The target is small ribosomal subunit protein uS9: MKKNNYDYNATGRRKSSSSRVFIKKGNGNISINKKNIDIFFSRKIYCSMITKPLELIKMNNKLDLYITVKGGGTSGQAGAIRHGITRVLIKYDNLFRKDLKKAGFITRDDRKVERKKVGLKKARRSPQFSKR

The starting design is a minibinder of 94 residues: MTLMEKYRIIADRVKKDAIKIMGGRIDEYNENLIILQEMLHTVFEYAQSSLSYAEELLNEFKDIFREDSPPKEAKKMVKLMHKFWKDVKELLAQ

In silico complex, binder last:
Amino acid sequence: MKKNNYDYNATGRRKSSSSRVFIKKGNGNISINKKNIDIFFSRKIYCSMITKPLELIKMNNKLDLYITVKGGGTSGQAGAIRHGITRVLIKYDNLFRKDLKKAGFITRDDRKVERKKVGLKKARRSPQFSKR
Amino acid sequence: MTLMEKYRIIADRVKKDAIKIMGGRIDEYNENLIILQEMLHTVFEYAQSSLSYAEELLNEFKDIFREDSPPKEAKKMVKLMHKFWKDVKELLAQ
Repeated sequence: MKKNNYDYNATGRRKSSSSRVFIKKGNGNISINKKNIDIFFSRKIYCSMITKPLELIKMNNKLDLYITVKGGGTSGQAGAIRHGITRVLIKYDNLFRKDLKKAGFITRDDRKVERKKVGLKKARRSPQFSKR
Repeated sequence: MTLMEKYRIIADRVKKDAIKIMGGRIDEYNENLIILQEMLHTVFEYAQSSLSYAEELLNEFKDIFREDSPPKEAKKMVKLMHKFWKDVKELLAQ
């Protein structure tokens, strides 16, 4: 019963890490890969990265989060989770979009995707040894 | 200018210096640079309500560089983060 009936979900990405974030009304419990967030991340900075979007909009004690994350290293996983949390919060209440954007949590990924549509890859113009 | 716009000026300076310190292995499309910026942004967000807590977070972030980077690069990055912190404190004192 404790993992049923999540209201909204979203995915997040950073580097080779990906996350799925599910939310429901609750008491502020955050589970990552079936572990409490403080057990999953030993460093306070990673926990703080993840929880700050919730704290900004005063929902950190009003939502339970069920999160799965895979791939990459610890910092990439924290970034993927933060990205997923930001996206699911917007789905939960679109009014949060303005506050999250104003504080800078709506991310470079949207803008980076737009730049890549110019057909440029970041390593495309790197100097290669073949000529120098 | 809004507070976030002023912060972005500080963050952009840190970004440029981080690229120089890492020898061009890190650029604006590098995901490690994005993670750097997200962690610094988190420090800035907490600094708006608690300077002491934000400084704790920044110190953990400095430790990540000490553990994950060559010693000379880590030392330069730690100095850059100290400058970032000074600039953030000055910004918030306005």

The site on uS9 is largely helical and rich in positive charge. The binder's second helix runs from target R14 and K15, past M49 and R82, to K52 and F105. Its third helix covers target R43 through Y46, along with S48, while its first helix makes little contact. Every structure and binding outcome here comes from computational prediction, and none is measured. Each mutant is built on the best design so far, called the template, and compared with it.

We begin with T to W at position 42 and Y to D at position 53. Binder T42, in the second helix, rests against target S48 and M49 and hydrogen-bonds to R82. Binder Y53, in the third, touches target K44 and hydrogen-bonds to S48. The modeled complex suggests that the pair greatly loosens binding. The mutant cannot be placed reliably, so its contacts are unknown. Tryptophan may be too bulky for threonine's space, or aspartate may be a poor substitute for the ring.

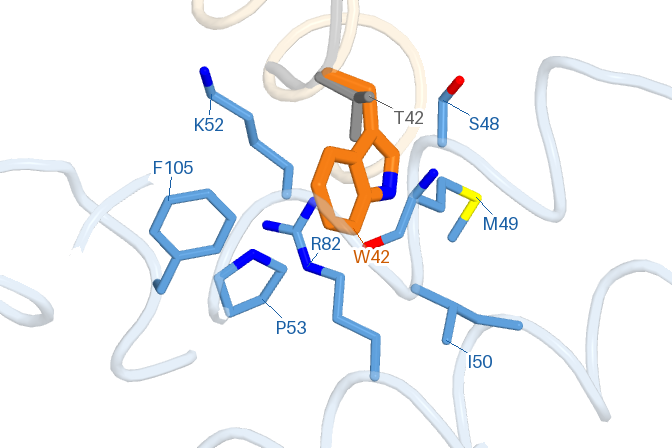
T to W at position 42, overlaid on the template's pose near target S48, M49 and R82, with the old side chain gray, the new one orange and target residues blue. Throughout, dashed lines are the polar contacts of just the one model drawn; some don't hold up in repeat predictions, and the text doesn't count them.

Next come M to L at position 4 and I to Y at position 34. Binder M4, in the first helix, touches target A103, and binder I34, in the second, lies against target R14. Together the mutations push predicted binding downward, and the template stays. Both new residues keep those partners, but binder E38 and H41 lose hydrogen bonds to target R82. A small shift of the second helix may be responsible, though neither mutation can be singled out.

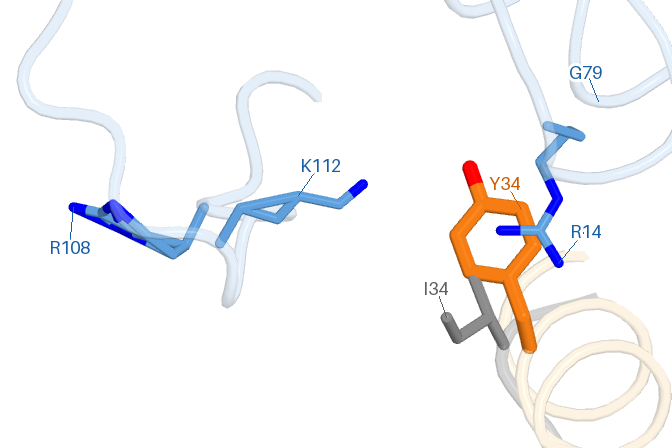
I to Y at position 34, with target R14, G79, R108 and K112.

Consider N to D at position 32, where the second helix's asparagine hydrogen-bonds to target K15. Against the template, this mutant is predicted to lose on binding by a wide margin. It settles into no reliable arrangement on the target. An aspartate beside a lysine looks chemically reasonable, and there are no contacts to explain the result.

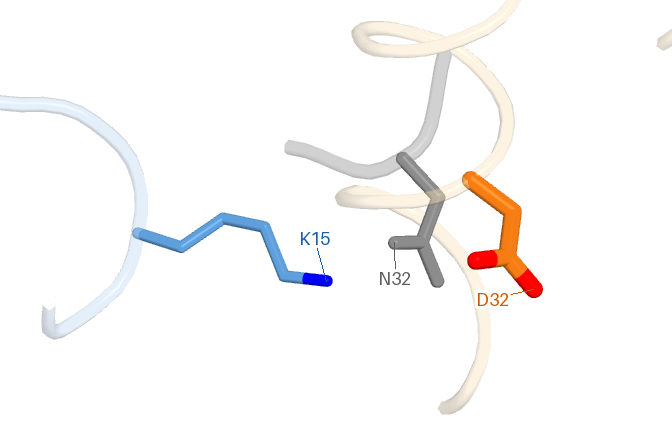
N to D at position 32, overlaid on the template's pose beside target K15.

Now pair N to D at position 32 with D to K at position 68. Binder N32 bonds to target K15 as before, while binder D68, in the third helix, has no stable target partner. Predicted affinity goes up, and this mutant becomes the template. D32 forms a salt bridge with target K15, and K68 still has no steady partner. Since D32 alone fares so poorly, K68 matters in this combination, perhaps through charge interactions within the binder, although the contacts do not show how.

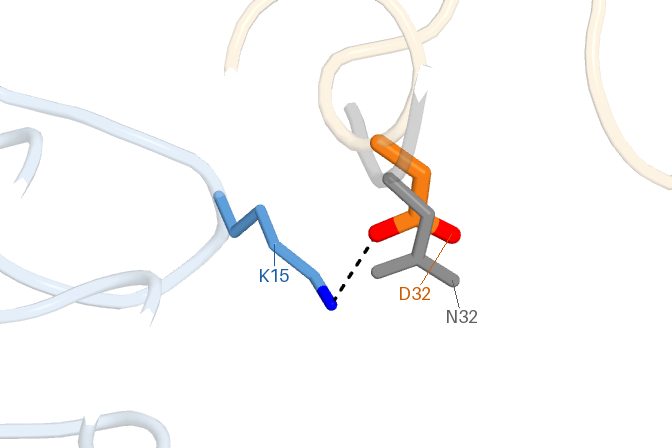
N to D at position 32, beside target K15.

Take I to E at position 64, in the third helix, where isoleucine lies against target R43 and Y46. In this mutant, the modeled interaction is much weaker. Yet the glutamate makes a salt bridge with target R43 and a hydrogen bond to target Y46. A charged group must shed water to enter an interface, and these bonds probably fail to repay that cost.

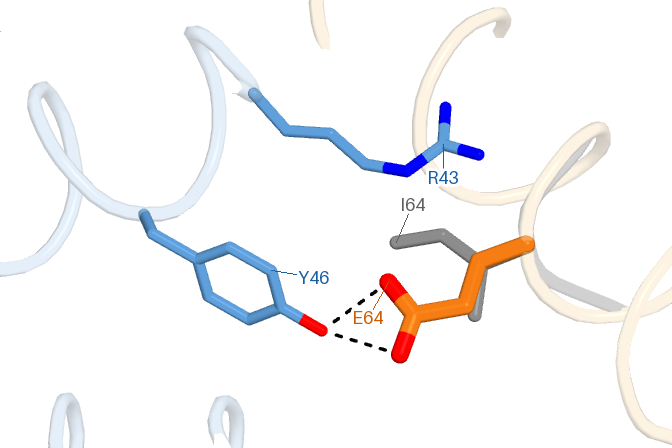
I to E at position 64, near target R43 and Y46, with the template overlaid on the mutant's pose.

The next mutation is H to R at position 41, in the second helix. The histidine hydrogen-bonds to target R82 and the backbone of A103, and sits against G104 and F105. Modeling suggests that binding loosens sharply. Arginine keeps only the bond to A103, and binder T42 loses its bond to target R82. A long, positive side chain seems ill suited to a compact site beside another arginine.

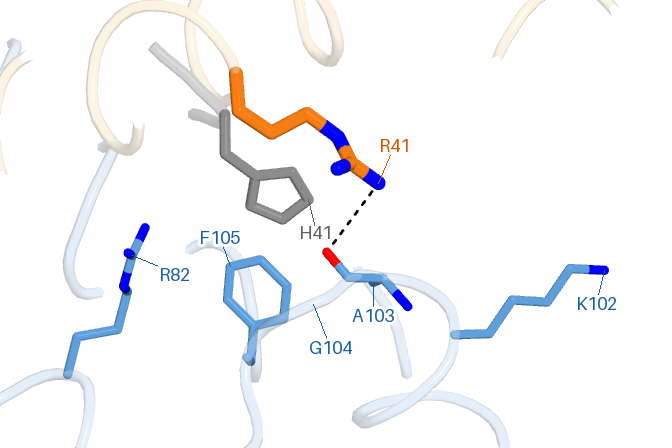
H to R at position 41, with target R82, A103, G104 and F105.

With E to K at position 67, we replace a third-helix glutamate that forms a salt bridge with target R43. Basically, predicted binding goes nowhere, and the template is kept. The lysine puts positive charge near R43, but binder D63 takes over the salt bridge, which plausibly offsets the loss.

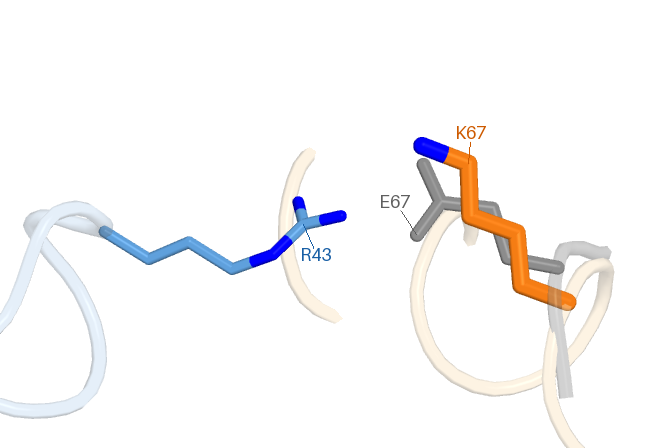
E to K at position 67, beside target R43.

Now combine E to W at position 60 with E to W at position 67. Binder E60 touches target R43 and K44 and hydrogen-bonds to the backbone of K44 and I45, while binder E67 pairs with target R43. The mutant is expected to lose heavily to the template, and it has no dependable bound structure. Tryptophan cannot accept backbone hydrogen bonds as a carboxylate does. That makes position 60 the likelier culprit, given that 67 tolerates lysine, but bulk at either could contribute.

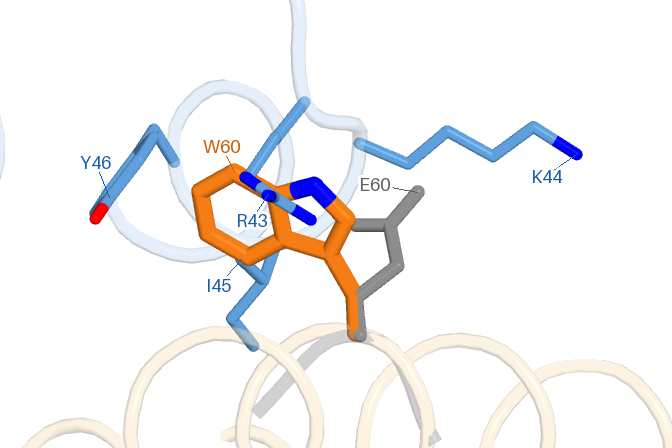
E to W at position 60, overlaid on the template's pose near target R43, K44, I45 and Y46.

Another pair is E to D at position 31 and Y to L at position 53. Binder E31, in the second helix, leans on target K15, and binder Y53 hydrogen-bonds to target S48. Computed affinity is down. D31 only grazes target K15, L53 only grazes target K44, and binder D32 trades its salt bridge for a hydrogen bond to target S75. Both replacements are shorter, so lost reach at either site may explain the decline.

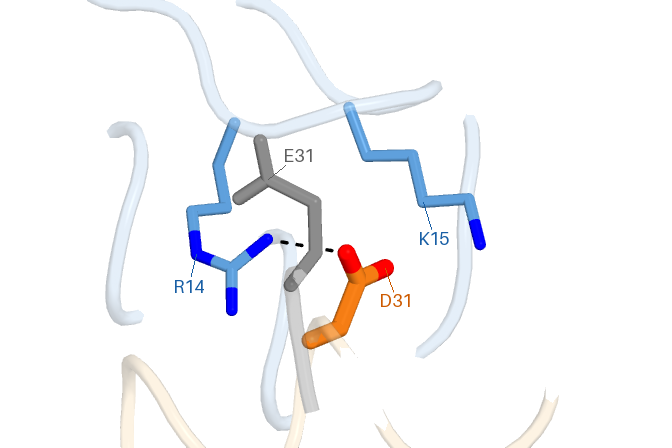
E to D at position 31, with target R14 and K15.

Return to the isoleucine against target R43 and Y46, with I to V at position 64. In this mutant, the predicted interaction is greatly weakened. Valine retains R43 but no longer reaches target Y46, and distant contacts with target A103 and T51 also disappear. Valine is just one carbon smaller, so this position appears to need sufficient size as well as nonpolar character.

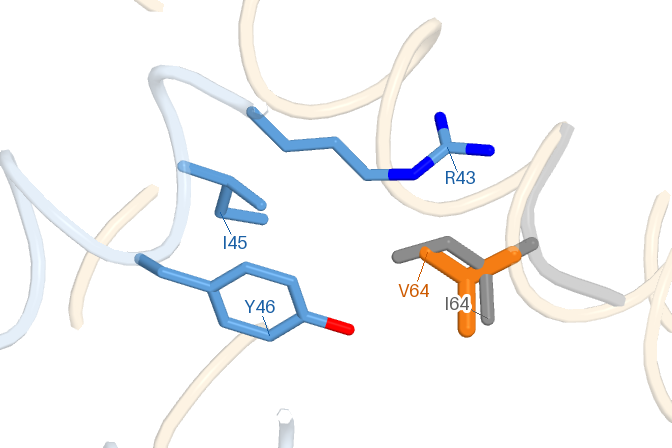
I to V at position 64, with target R43, I45 and Y46.

The binder has its own Y46, in the second helix, and we now examine Y to E at position 46. This tyrosine lies against target S48, K52 and E55 and hydrogen-bonds to T51 and E55. The modeled complex points to much looser binding. Glutamate gains a salt bridge with target K52 but sits close to the negative E55. Repulsion and the loss of the ring's broad surface probably outweigh the new pairing.

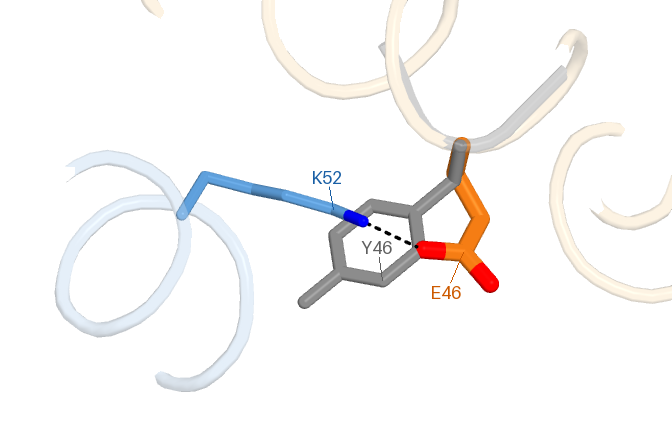
Y to E at position 46, beside target K52, with the template overlaid on the mutant's pose.

Next door is E to L at position 45, where glutamate touches target K52 and F105. This mutation pushes predicted binding upward and joins the template. Leucine keeps the same partners, while elsewhere binder E31 loses touch with target K15. A phenyl ring and the hydrocarbon stem of a lysine offer a nonpolar surface, which likely suits leucine better than a carboxylate.

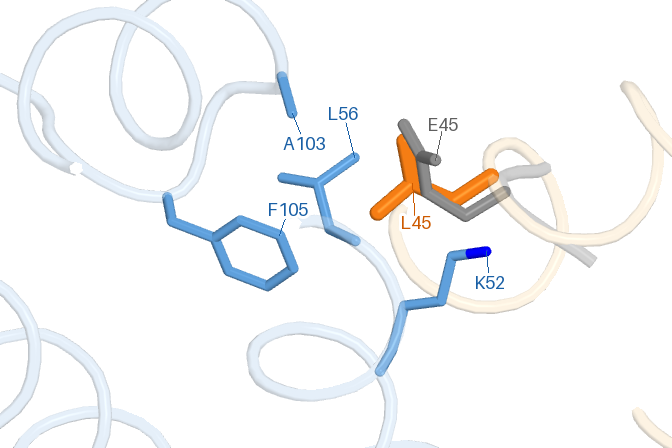
E to L at position 45, with target K52, L56, A103 and F105.

Now take M to K at position 39 together with L to E at position 45. Binder M39, in the second helix, contacts target I45 and Y46, and binder L45 contacts target K52 and F105. Against the template, the pair loses badly on predicted binding. K39 keeps the methionine's partners and adds a hydrogen bond to target S75, while E45 touches only K52. Undoing the leucine presumably explains some of the drop, and a charge beside nonpolar target I45 may add to it.

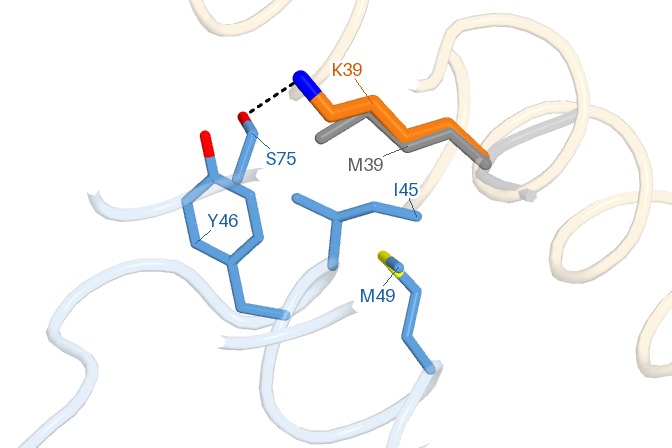
M to K at position 39, with target I45, Y46, M49 and S75.

In the first helix, R to Q at position 8 replaces an arginine with no lasting target contact. Predicted affinity is about level, and the mutation is not kept. Glutamine finds no partner either, so this position seems to contribute little.

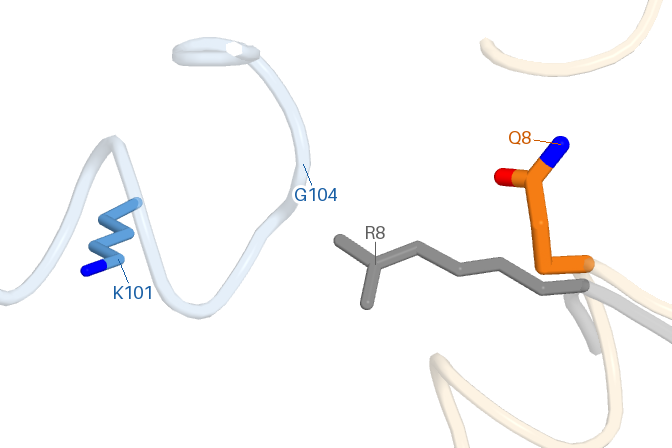
R to Q at position 8, with target K101 and G104.

Next is H to E at position 41, where histidine bridges target R82 and the A103 backbone while touching G104 and F105. Here the computed interaction is far weaker. Glutamate forms a salt bridge with R82 and stays against G104, but gives up A103 and F105. With replacements of both charges faring poorly, histidine's ring shape and hydrogen-bonding pattern appear to be what matters.

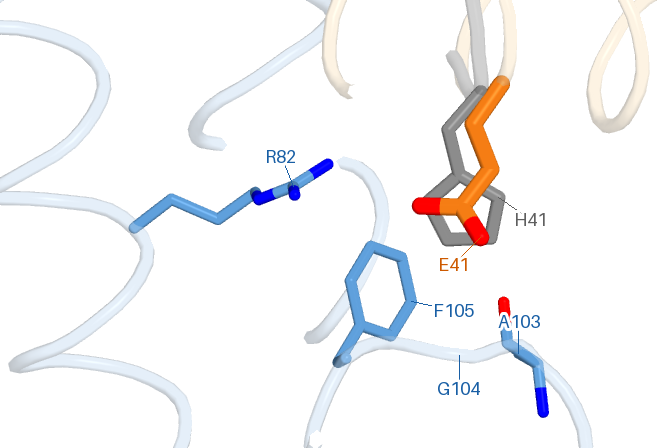
H to E at position 41, with target R82, A103, G104 and F105.

Consider I to L at position 64, where the current template's isoleucine touches target R43. The model suggests essentially unchanged binding, and isoleucine stays. Leucine makes the same contact. Set beside glutamate and valine, it suggests that nonpolar bulk counts here more than the exact branching.

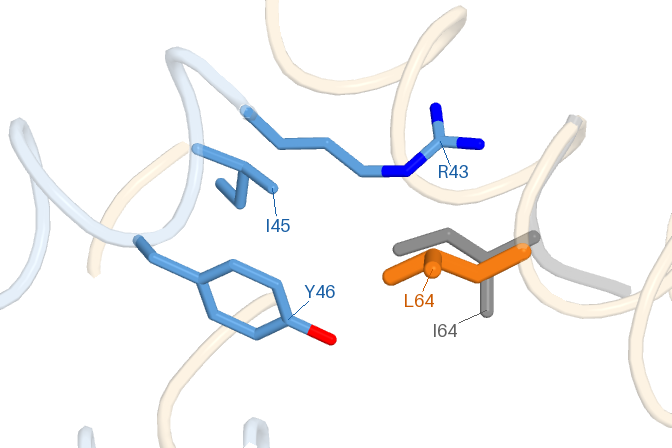
I to L at position 64, with target R43, I45 and Y46.

Also in the third helix, F to V at position 61 replaces a phenylalanine that makes no consistent contact with the target. The mutation moves predicted binding upward and is carried forward. Valine now touches target I45. Binder E31 regains target K15, while binder M39 and Y53 lose touch with target Y46 and K44, respectively. The smaller side chain may let the helices settle more favorably around target I45.

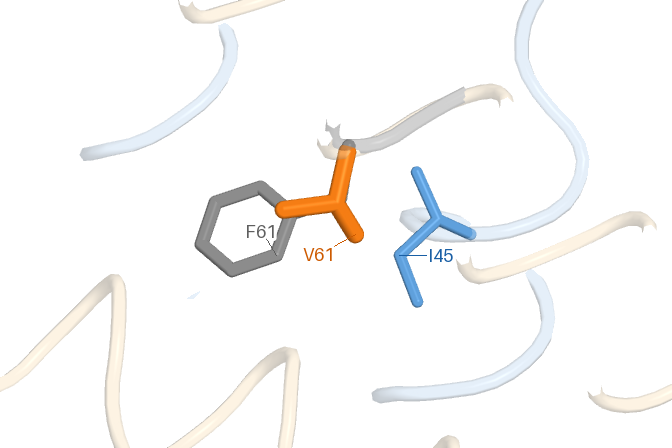
F to V at position 61, beside target I45, with the preceding template overlaid on the mutant's pose.

In the loop before the second helix, take D to Y at position 27 and Y to I at position 29. Binder D27 rests against target K121, and binder Y29 just brushes target R115. The mutant is predicted to roughly tie with the template and is set aside. Neither new residue holds a target contact, and binder I35 loses target K15. The loop's contacts therefore look dispensable.

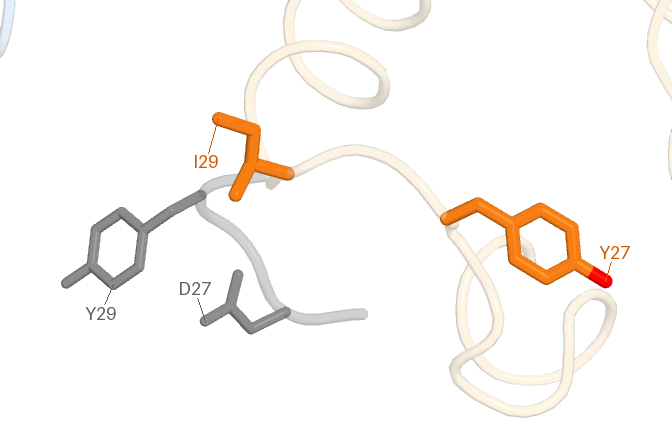
D to Y at position 27 and Y to I at position 29, with the template overlaid on the mutant's pose and no target residue near enough to draw.

With E to N at position 56, we replace a third-helix glutamate that forms a salt bridge with target K44. Computed affinity is about flat, and the template stands. Asparagine has no steady target partner. The bridge probably adds little, as is common when water competes for both charges.

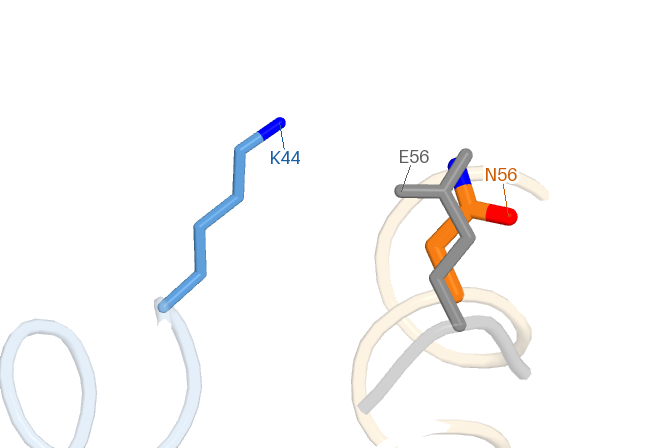
E to N at position 56, beside target K44.

The best design overall carries N to D at position 32, E to L at position 45, F to V at position 61 and D to K at position 68. It is predicted to bind far better than the start, and its sequence is: MTLMEKYRIIADRVKKDAIKIMGGRIDEYNEDLIILQEMLHTVFLYAQSSLSYAEELLNEVKDIFREKSPPKEAKKMVKLMHKFWKDVKELLAQ

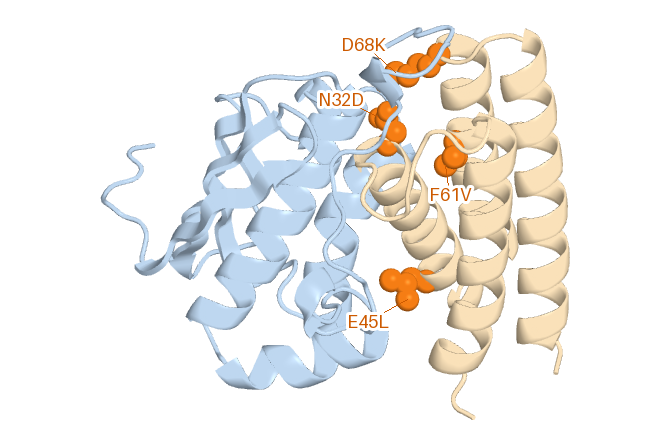
The whole final complex, with the target pale blue, the binder pale orange and the side chains that differ from the start as orange spheres.

The predictions favor an interface carried by the binder's second and third helices. On the second, they favor histidine at 41 between target R82 and A103, leucine at 45 against target K52 and F105, and tyrosine at 46 reaching target E55. On the third, they favor valine at 61 beside target I45, and isoleucine or leucine at 64 against target R43. Aspartate at 32 is favored only with lysine at 68. Binder M39, T42, Y53 and the backbone-binding E60 also seem worth keeping, though that evidence comes from paired mutations. Positions 8, 27, 29, 56 and 67 tolerate the changes that leave these residues intact.

The predictions disfavor arginine or glutamate at 41, a smaller side chain at 64, and possibly tryptophan at 42 or 60. Above all, they disfavor trading a well-fitted ring or nonpolar side chain for a salt bridge: on this positively charged target, glutamate at 41, 46 or 64 finds a charged partner each time, yet predicted binding falls sharply.